The target is a DNA polymerase beta palm domain-containing protein from Fusobacteriaceae.

Target sequence: MRFSYEFAMEEYKKVEKYLEKHGYSCEVSGSLRRKMEDVGDIDIVVGNQEVRLESKENLEEVEREILELVSKYDKVERRINHYEFLLKSGISIHMIPEISKHFNYTLWHSTGPKLHVKLIEKIYREKGMEIDVENTAEKKIYENIGLEYLEPEKRWKLKT

Starting minibinder: MDDDEDFMDLEEFLEMMRELMEYFKEKGMLSPEFMRELFADLYEEYLEDVRRRRRRRFRRFYFR

The two are predicted to dock like this:
């Protein structure tokens, strides 16, 4: 089932508010972040607020805490699977828990589209490099291989 | 869950590959081996997207 961009963004903002109230930071990802006219669900990268973060985070613990918190959100109709929850509004959310040092990389990778991610990874391999998954701003992923940053909505075209 | 990728028809995929060739040529990164491997990898992902779309349309058609 497909939902309009506007509907999905309104539902995302409610989830964001709930998560932020409980001390988490989140960003929309996937096709919604790419500003597609319609989407199938809402992808959400979520982690601890950066100011409180140290290299001591354990992903399993962060994931458990976040998913338990989402399971208690009063607008959840039911849990579809480990990471997915159906909202009472009819759209589902896909939670992508992440530790703070990997947050930007995971946001980039999950934003897609898959062909774009594959292209960037191939360029890194051709240059004998690896994407720095820690402490890397999304913009640096592009700059490190000599490319200009691409806004999420433009990531299937290199020239723009 | 959203679809894995935005659908791209074959013409759009080939135009993307043409743009990539010009880009890599301009950057001095164009080699026959690199382009062959890039095309093979991206074309396989393209075919996977086509197959997923075909399965999605099949389910929608038979399970309305």
């Amino acid at each position: 089932m497909r939902f309009s961009y506007e509907f999905a963004m309104e539902e995302y903002k409610k989830v964001e508010k709930y998560l932020e109230k409980h001390g988490y930071s989140c960003e929309v990802s996937g096709s919604l972040r790419r500003k597609m006219e319609d989407v199938g669900d809402i992808d959400i990268v979520v982690g601890n607020q950066e100011v409180r973060l140290e290299s001591k985070e354990n992903l399993e613990e962060v994931e458990r805490e976040i998913l338990e918190l989402v399971s208690k959100y009063d607008k959840v109709e039911r849990r579809i699977n480990h990471y997915e929850f159906l909202l009472k509004s009819g759209i589902s959310i896909h939670m992508i828990p992440e530790i703070s040092k990997h947050f930007n990389y995971t946001l980039w990778h999950s934003t897609g589209p898959k062909l774009h991610v594959k292209l960037i990874e191939k360029i890194y391999r051709e240059k004998g490099m690896e994407i720095d998954v820690e402490n890397t701003a999304e913009k640096k992923i592009y700059e490190n291989i000599g490319l200009e940053y691409l806004e999420p909505e433009k990531r299937w075209k290199l020239k723009t | 869950m959203d679809d894995d990728e935005d659908f791209m028809d074959l013409e759009e995929f080939l135009e993307m590959m043409r743009e990539l060739m010009e880009y890599f040529k301009e950057k001095g990164m164009l080699s026959p081996e690199f382009m062959r491997e890039l095309f093979a990898d991206l074309y396989e992902e393209y075919l996977e997207d086509v197959r997923r779309r075909r399965r999605r349309r099949f389910r929608r058609f038979y399970f309305r």

All structures and effects on binding described here come from comparing computed predictions, and none is measured.

## Candidate 1: E5D/F7Y

Predicted binding with E5D/F7Y holds about level. These substitutions shorten an acid and add a ring hydroxyl in the binder's N-terminal loop. Neither version docks convincingly, so the starting sequence remains the working design.

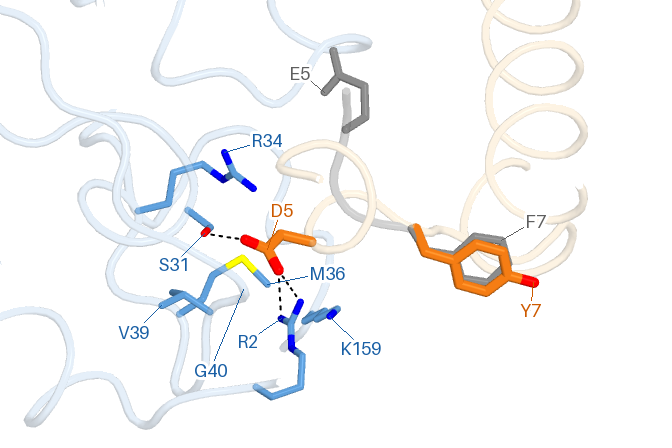
E5D/F7Y near target R2, S31 and R34, with the old binder overlaid on the new pose (old side chains gray, new ones orange, target residues blue). Throughout, dashed lines are the polar contacts of just the one model drawn; the text counts only contacts that most of the models share.

## Candidate 2: M1K/F24L/F34I

The M1K/F24L/F34I variant is predicted to bind less tightly than the working design. It adds a positive side chain at the N-terminus and removes an aromatic ring from each helix. Without a reliable pose, contacts can't explain the decline.

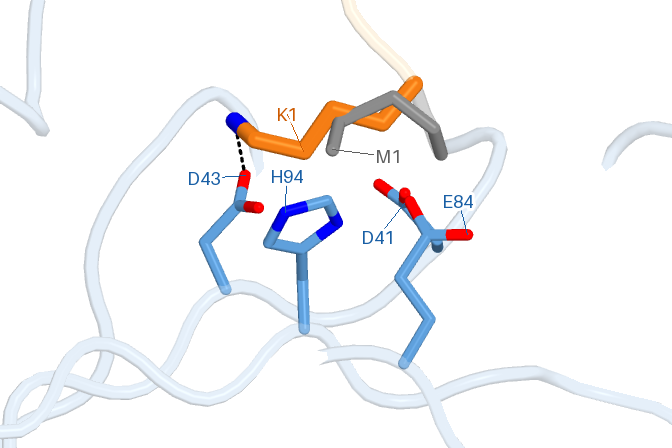
M1K near target D41, D43, E84 and H94.

## Candidate 3: D41E

The modelled interaction is essentially unaffected by D41E. This helix 2 acid grows by a methylene and keeps its charge, and the binder's placement stays uncertain.

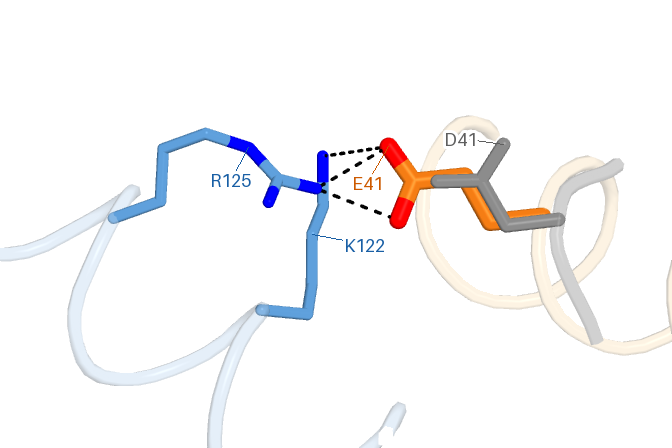
D41E near target K122 and R125.

## Candidate 4: L20A

With L20A, binding holds steady, per the model. Helix 1 loses hydrophobic bulk, but there is still no trustworthy interface to interpret.

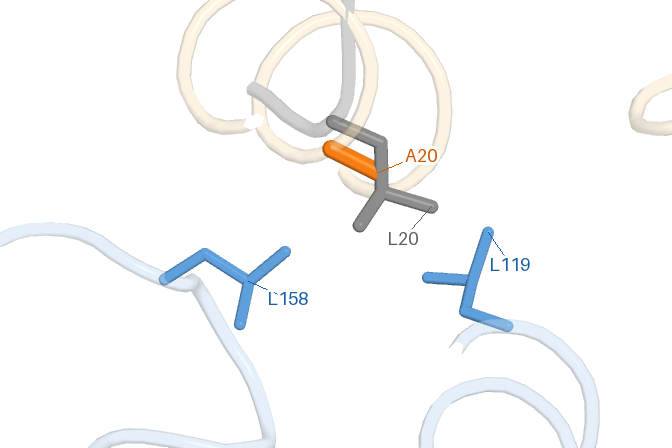
L20A near target L119 and L158, with the old binder overlaid on the new pose.

## Candidate 5: E37Y/E45D

E37Y/E45D hardly moves predicted binding. Making one helix 2 acid aromatic and shortening another leaves the docking unresolved, and the working design stays as it is.

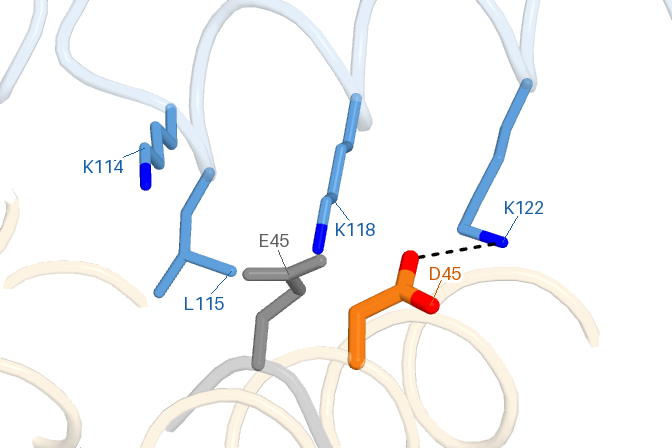
E45D near target K114, L115, K118 and K122.

## Candidate 6: M16W/Y46W

Following M16W/Y46W, predicted binding is enhanced, and both substitutions are kept. A defined pose emerges: W16 in helix 1 rests against target L115, W156 and L158, while W46 in helix 2 grazes target L115. A broad indole ring plausibly suits this hydrophobic patch, though neither substitution can be credited alone.

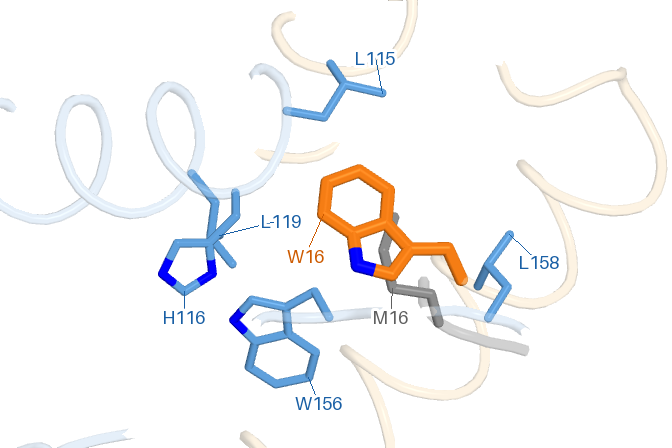
M16W near target L115, L119, W156 and L158.

## Candidate 7: M1G/L42M

Computed binding with M1G/L42M improves, making this the working design. Binder M1 only brushes target D43 and H94, whereas G1 hydrogen-bonds to that aspartate through its backbone. In helix 2, M42 keeps the leucine's contacts with target K118 and L119 and also reaches L115, perhaps because it is longer and more flexible.

Elsewhere, binder M29 gains target L147 and binder F24 loses target L119. Either substitution could be responsible for the improvement.

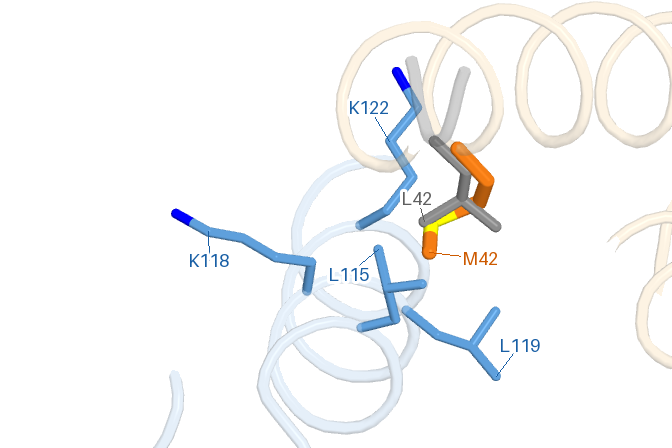
L42M near target L115, K118, L119 and K122.

## Candidate 8: G1K/L38Y

The G1K/L38Y variant is predicted to bind far less tightly than the working design. K1 loses the backbone hydrogen bond to target D43. In helix 2, Y38 retains packing against target L119 and K122 and adds a hydrogen bond to the target's L115 backbone.

However, the pose moves, breaking binder E5's salt bridge to target R2 and binder D6's contact with target P113. The bulkier tyrosine may displace the binder, although K1 could also be the cause.

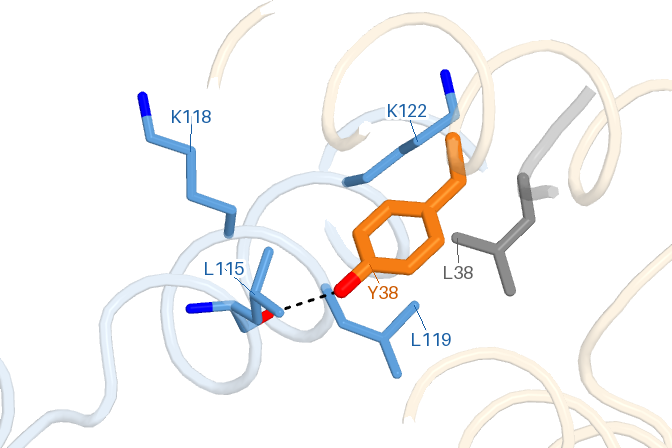
L38Y near target L115, K118, L119 and K122.

## Candidate 9: D6G/E45S/W46F

With D6G/E45S/W46F, the modelled interaction suffers badly. Binder D6 forms a salt bridge with target R34 and lies against P113 and W156, and glycine keeps none of this. S45 still meets target K118, and F46 still skims target L115.

The binder also repositions, and its E5 loses target R2 and S31. An unanchored N-terminal loop is a reasonable explanation, but the helix 2 substitutions may contribute.

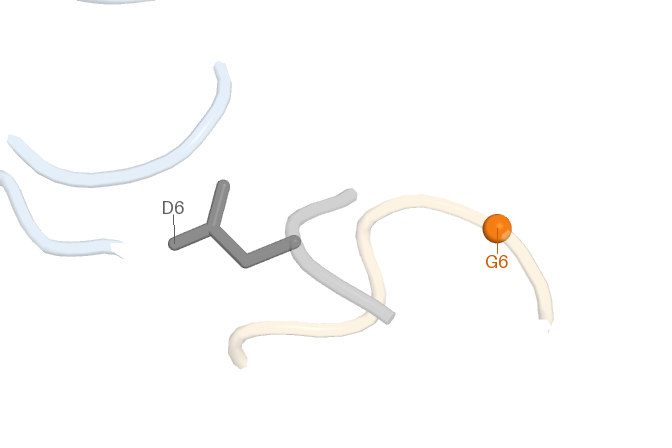
D6G, with the old binder overlaid on the new pose and no target residue close enough to draw.

## Candidate 10: E5D/K27L

With E5D/K27L, binding drops, per the model. D5 keeps the salt bridge to target R2 and the hydrogen bond to S31. It gives up target V39 and the G40 backbone hydrogen bond, settling against S31 and M36 and near the like-charged D41. Shorter reach and repulsion may both cost something here.

In helix 1, K27 has no stable partner and L27 only grazes target L147, which binder M29 stops touching.

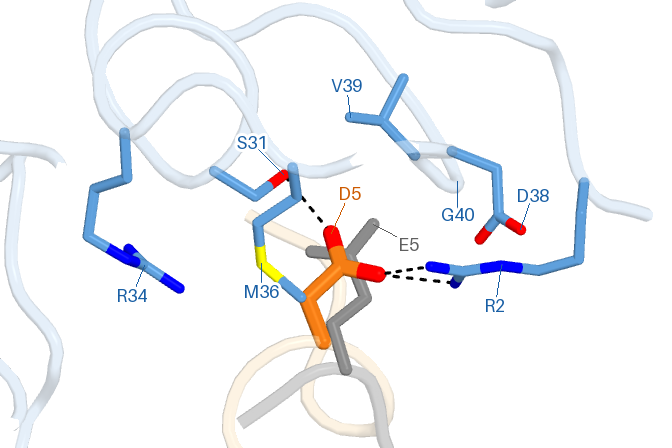
E5D near target R2, S31, M36, V39 and G40.

## Candidate 11: D2N/E5D

D2N/E5D impairs predicted binding. Binder position 2 trades a salt bridge with target R2 for packing against G40, and D5 again loses the target's G40 hydrogen bond and approaches its D41. The repeat casts suspicion on E5D without isolating it. Candidate 7 remains the working design.

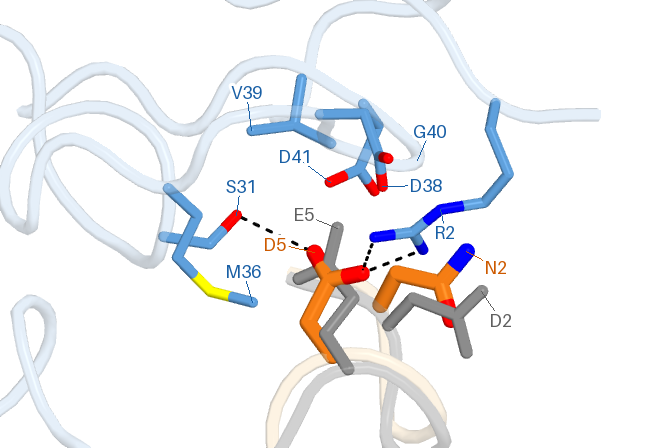
D2N/E5D near target R2, S31, G40 and D41.

## Candidate 12: D2N/L20A/E37R

Following D2N/L20A/E37R, computed binding is enhanced, and all three carry forward. In helix 2, E37 sits near the target's like-charged E126, and R37 turns that likely repulsion into a salt bridge. N2 gives up the bridge to target R2.

A20 largely withdraws from target L119, while binder F24 gains target L119 and L147 and binder F13 gains target L115. The small alanine may let these rings settle in, although L20A alone makes little difference in the undocked starting design. The charge reversal is an appealing explanation, but it isn't tested separately.

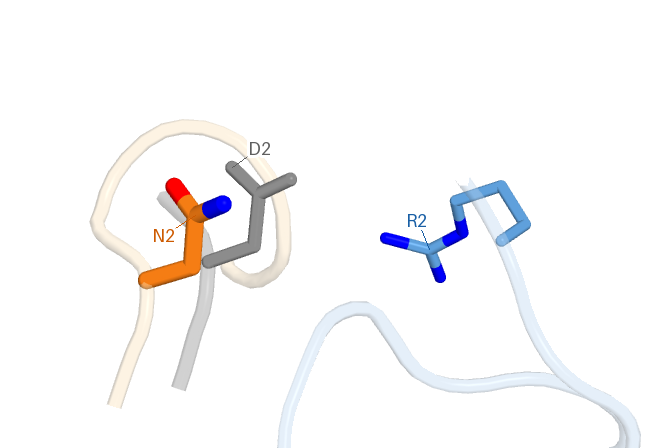
D2N near target R2.

## Candidate 13: E5D/L30F

Predicted binding with E5D/L30F holds, and neither is adopted. This time D5 preserves the hydrogen bonds to target S31 and G40 and gains a bridge to R2, while both acids lie near target D41. Any cost of E5D therefore seems to depend on context. In the loop between the helices, F30 meets target I123 just as leucine does.

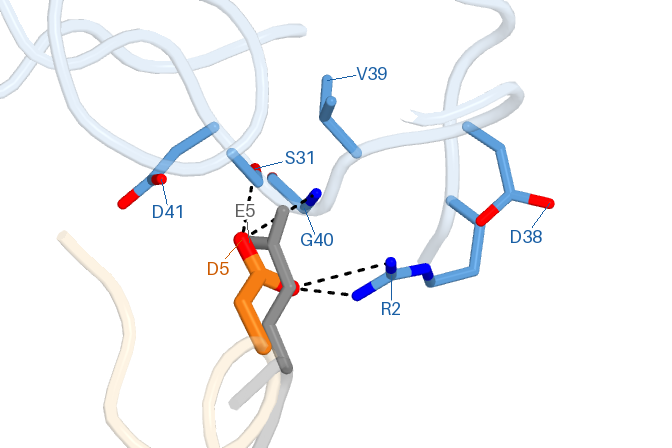
E5D near target R2, S31, G40 and D41.

## Candidate 14: E19N

The E19N variant is predicted to bind more tightly than the working design and replaces it. In helix 1, E19 lies against target K157, whereas the shorter, neutral N19 only brushes K157 and L158. These contacts don't explain the gain.

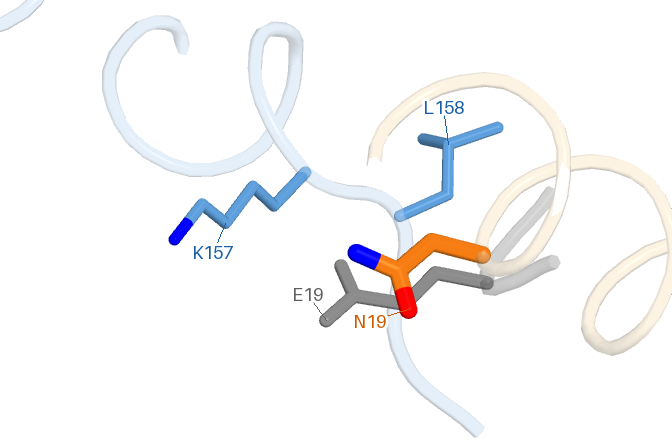
E19N near target K157 and L158.

## Candidate 15: W16F/M29E/L30F

With W16F/M29E/L30F, the modelled interaction suffers. W16 now rests on target L115 and L119, and F16 adds target H116, W156 and L158. E29 exchanges packing against target L147 for a salt bridge with target K127, which F30 also touches.

Despite new hydrogen bonds from binder G1 and N19, binder D3 loses its bridge to target K114 and binder F39 leaves target L119. Those losses may outweigh the additions.

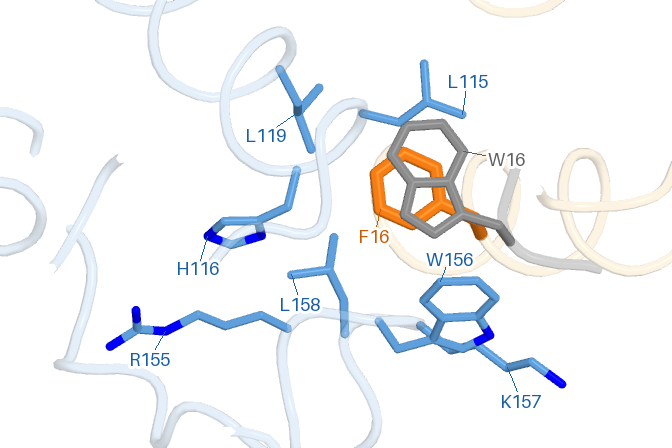
W16F near target L115, H116, L119, W156 and L158.

## Candidate 16: W16F/F61A

With W16F/F61A, binding drops, per the model. Position 61, late in helix 2, makes no lasting target contact either way. F16 again touches more of the patch, and again binder D3 and F39 lose target K114 and L119, respectively. This suggests tryptophan better supports the surrounding interface, though an indirect effect of F61A remains possible.

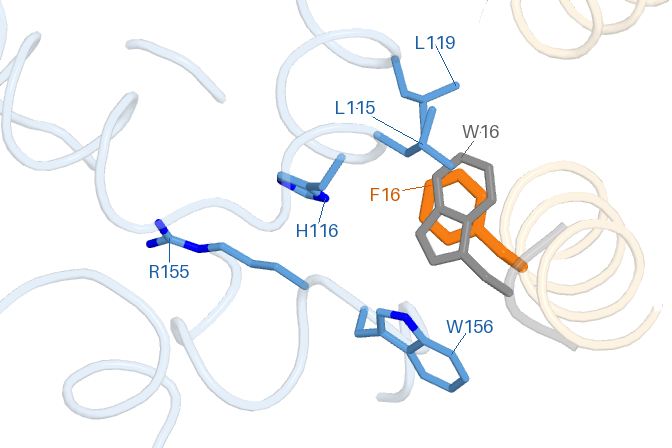
W16F near target L115, H116, L119 and W156.

## Candidate 17: W46R

W46R severely impairs predicted binding. W46 by now packs against target L115, while R46 finds no stable partner. The pose changes, with binder M42 leaving target L115 and binder D6 losing its bridge to target R34. A new salt bridge from binder D41 to target K122 doesn't compensate.

This lone substitution shows that position 46 matters in the model. Arginine is probably a poor match for a leucine surrounded by target lysines.

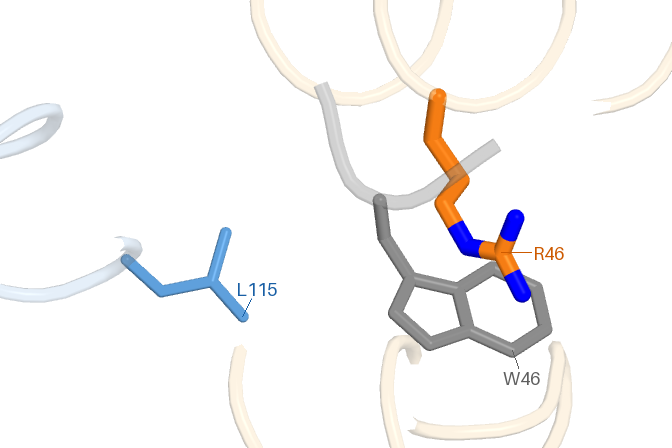
W46R near target L115.

## What the predictions favor

The best design is candidate 14, predicted to bind far better than the start, with a confidently modelled interface. It carries M1G/D2N/M16W/E19N/L20A/E37R/L42M/Y46W.

Final sequence: GNDDEDFMDLEEFLEWMRNAMEYFKEKGMLSPEFMRRLFADMYEEWLEDVRRRRRRRFRRFYFR

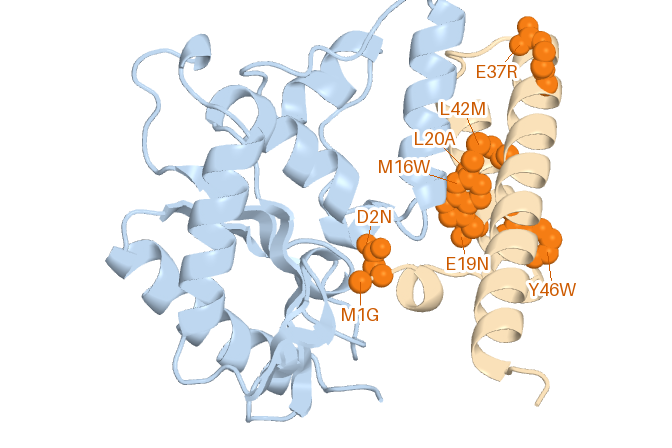
The final complex, with the target pale blue, the binder pale orange and side chains that differ from the start as orange spheres.

The predictions favor hydrophobic cover for target L115 and L119 from both helices: tryptophans at binder positions 16 and 46, methionine at 42 and leucine at 38, supported by F13, F24 and F39. Binder Y23, M29, L30 and F34 extend that surface over target I123 and L147.

Around this core, they favor complementary charges. Binder D3, D6, E15 and E45 pair with target K114, R34, K157 and K122, respectively, and binder R37 pairs with target E126. Binder E5 hydrogen-bonds to target S31 and G40. Neutral asparagine is preferred to glutamate at binder position 19, and small residues at 1 and 20 accompany gains.

The clearest thing to avoid in the binder is W46R. W16F, D6G, L38Y and lysine at position 1 also look risky, though each appears only alongside other substitutions, and no candidate with E5D improves. Judge a new contact by what happens to the rest of the interface, since all the largest predicted losses come with a shifted pose.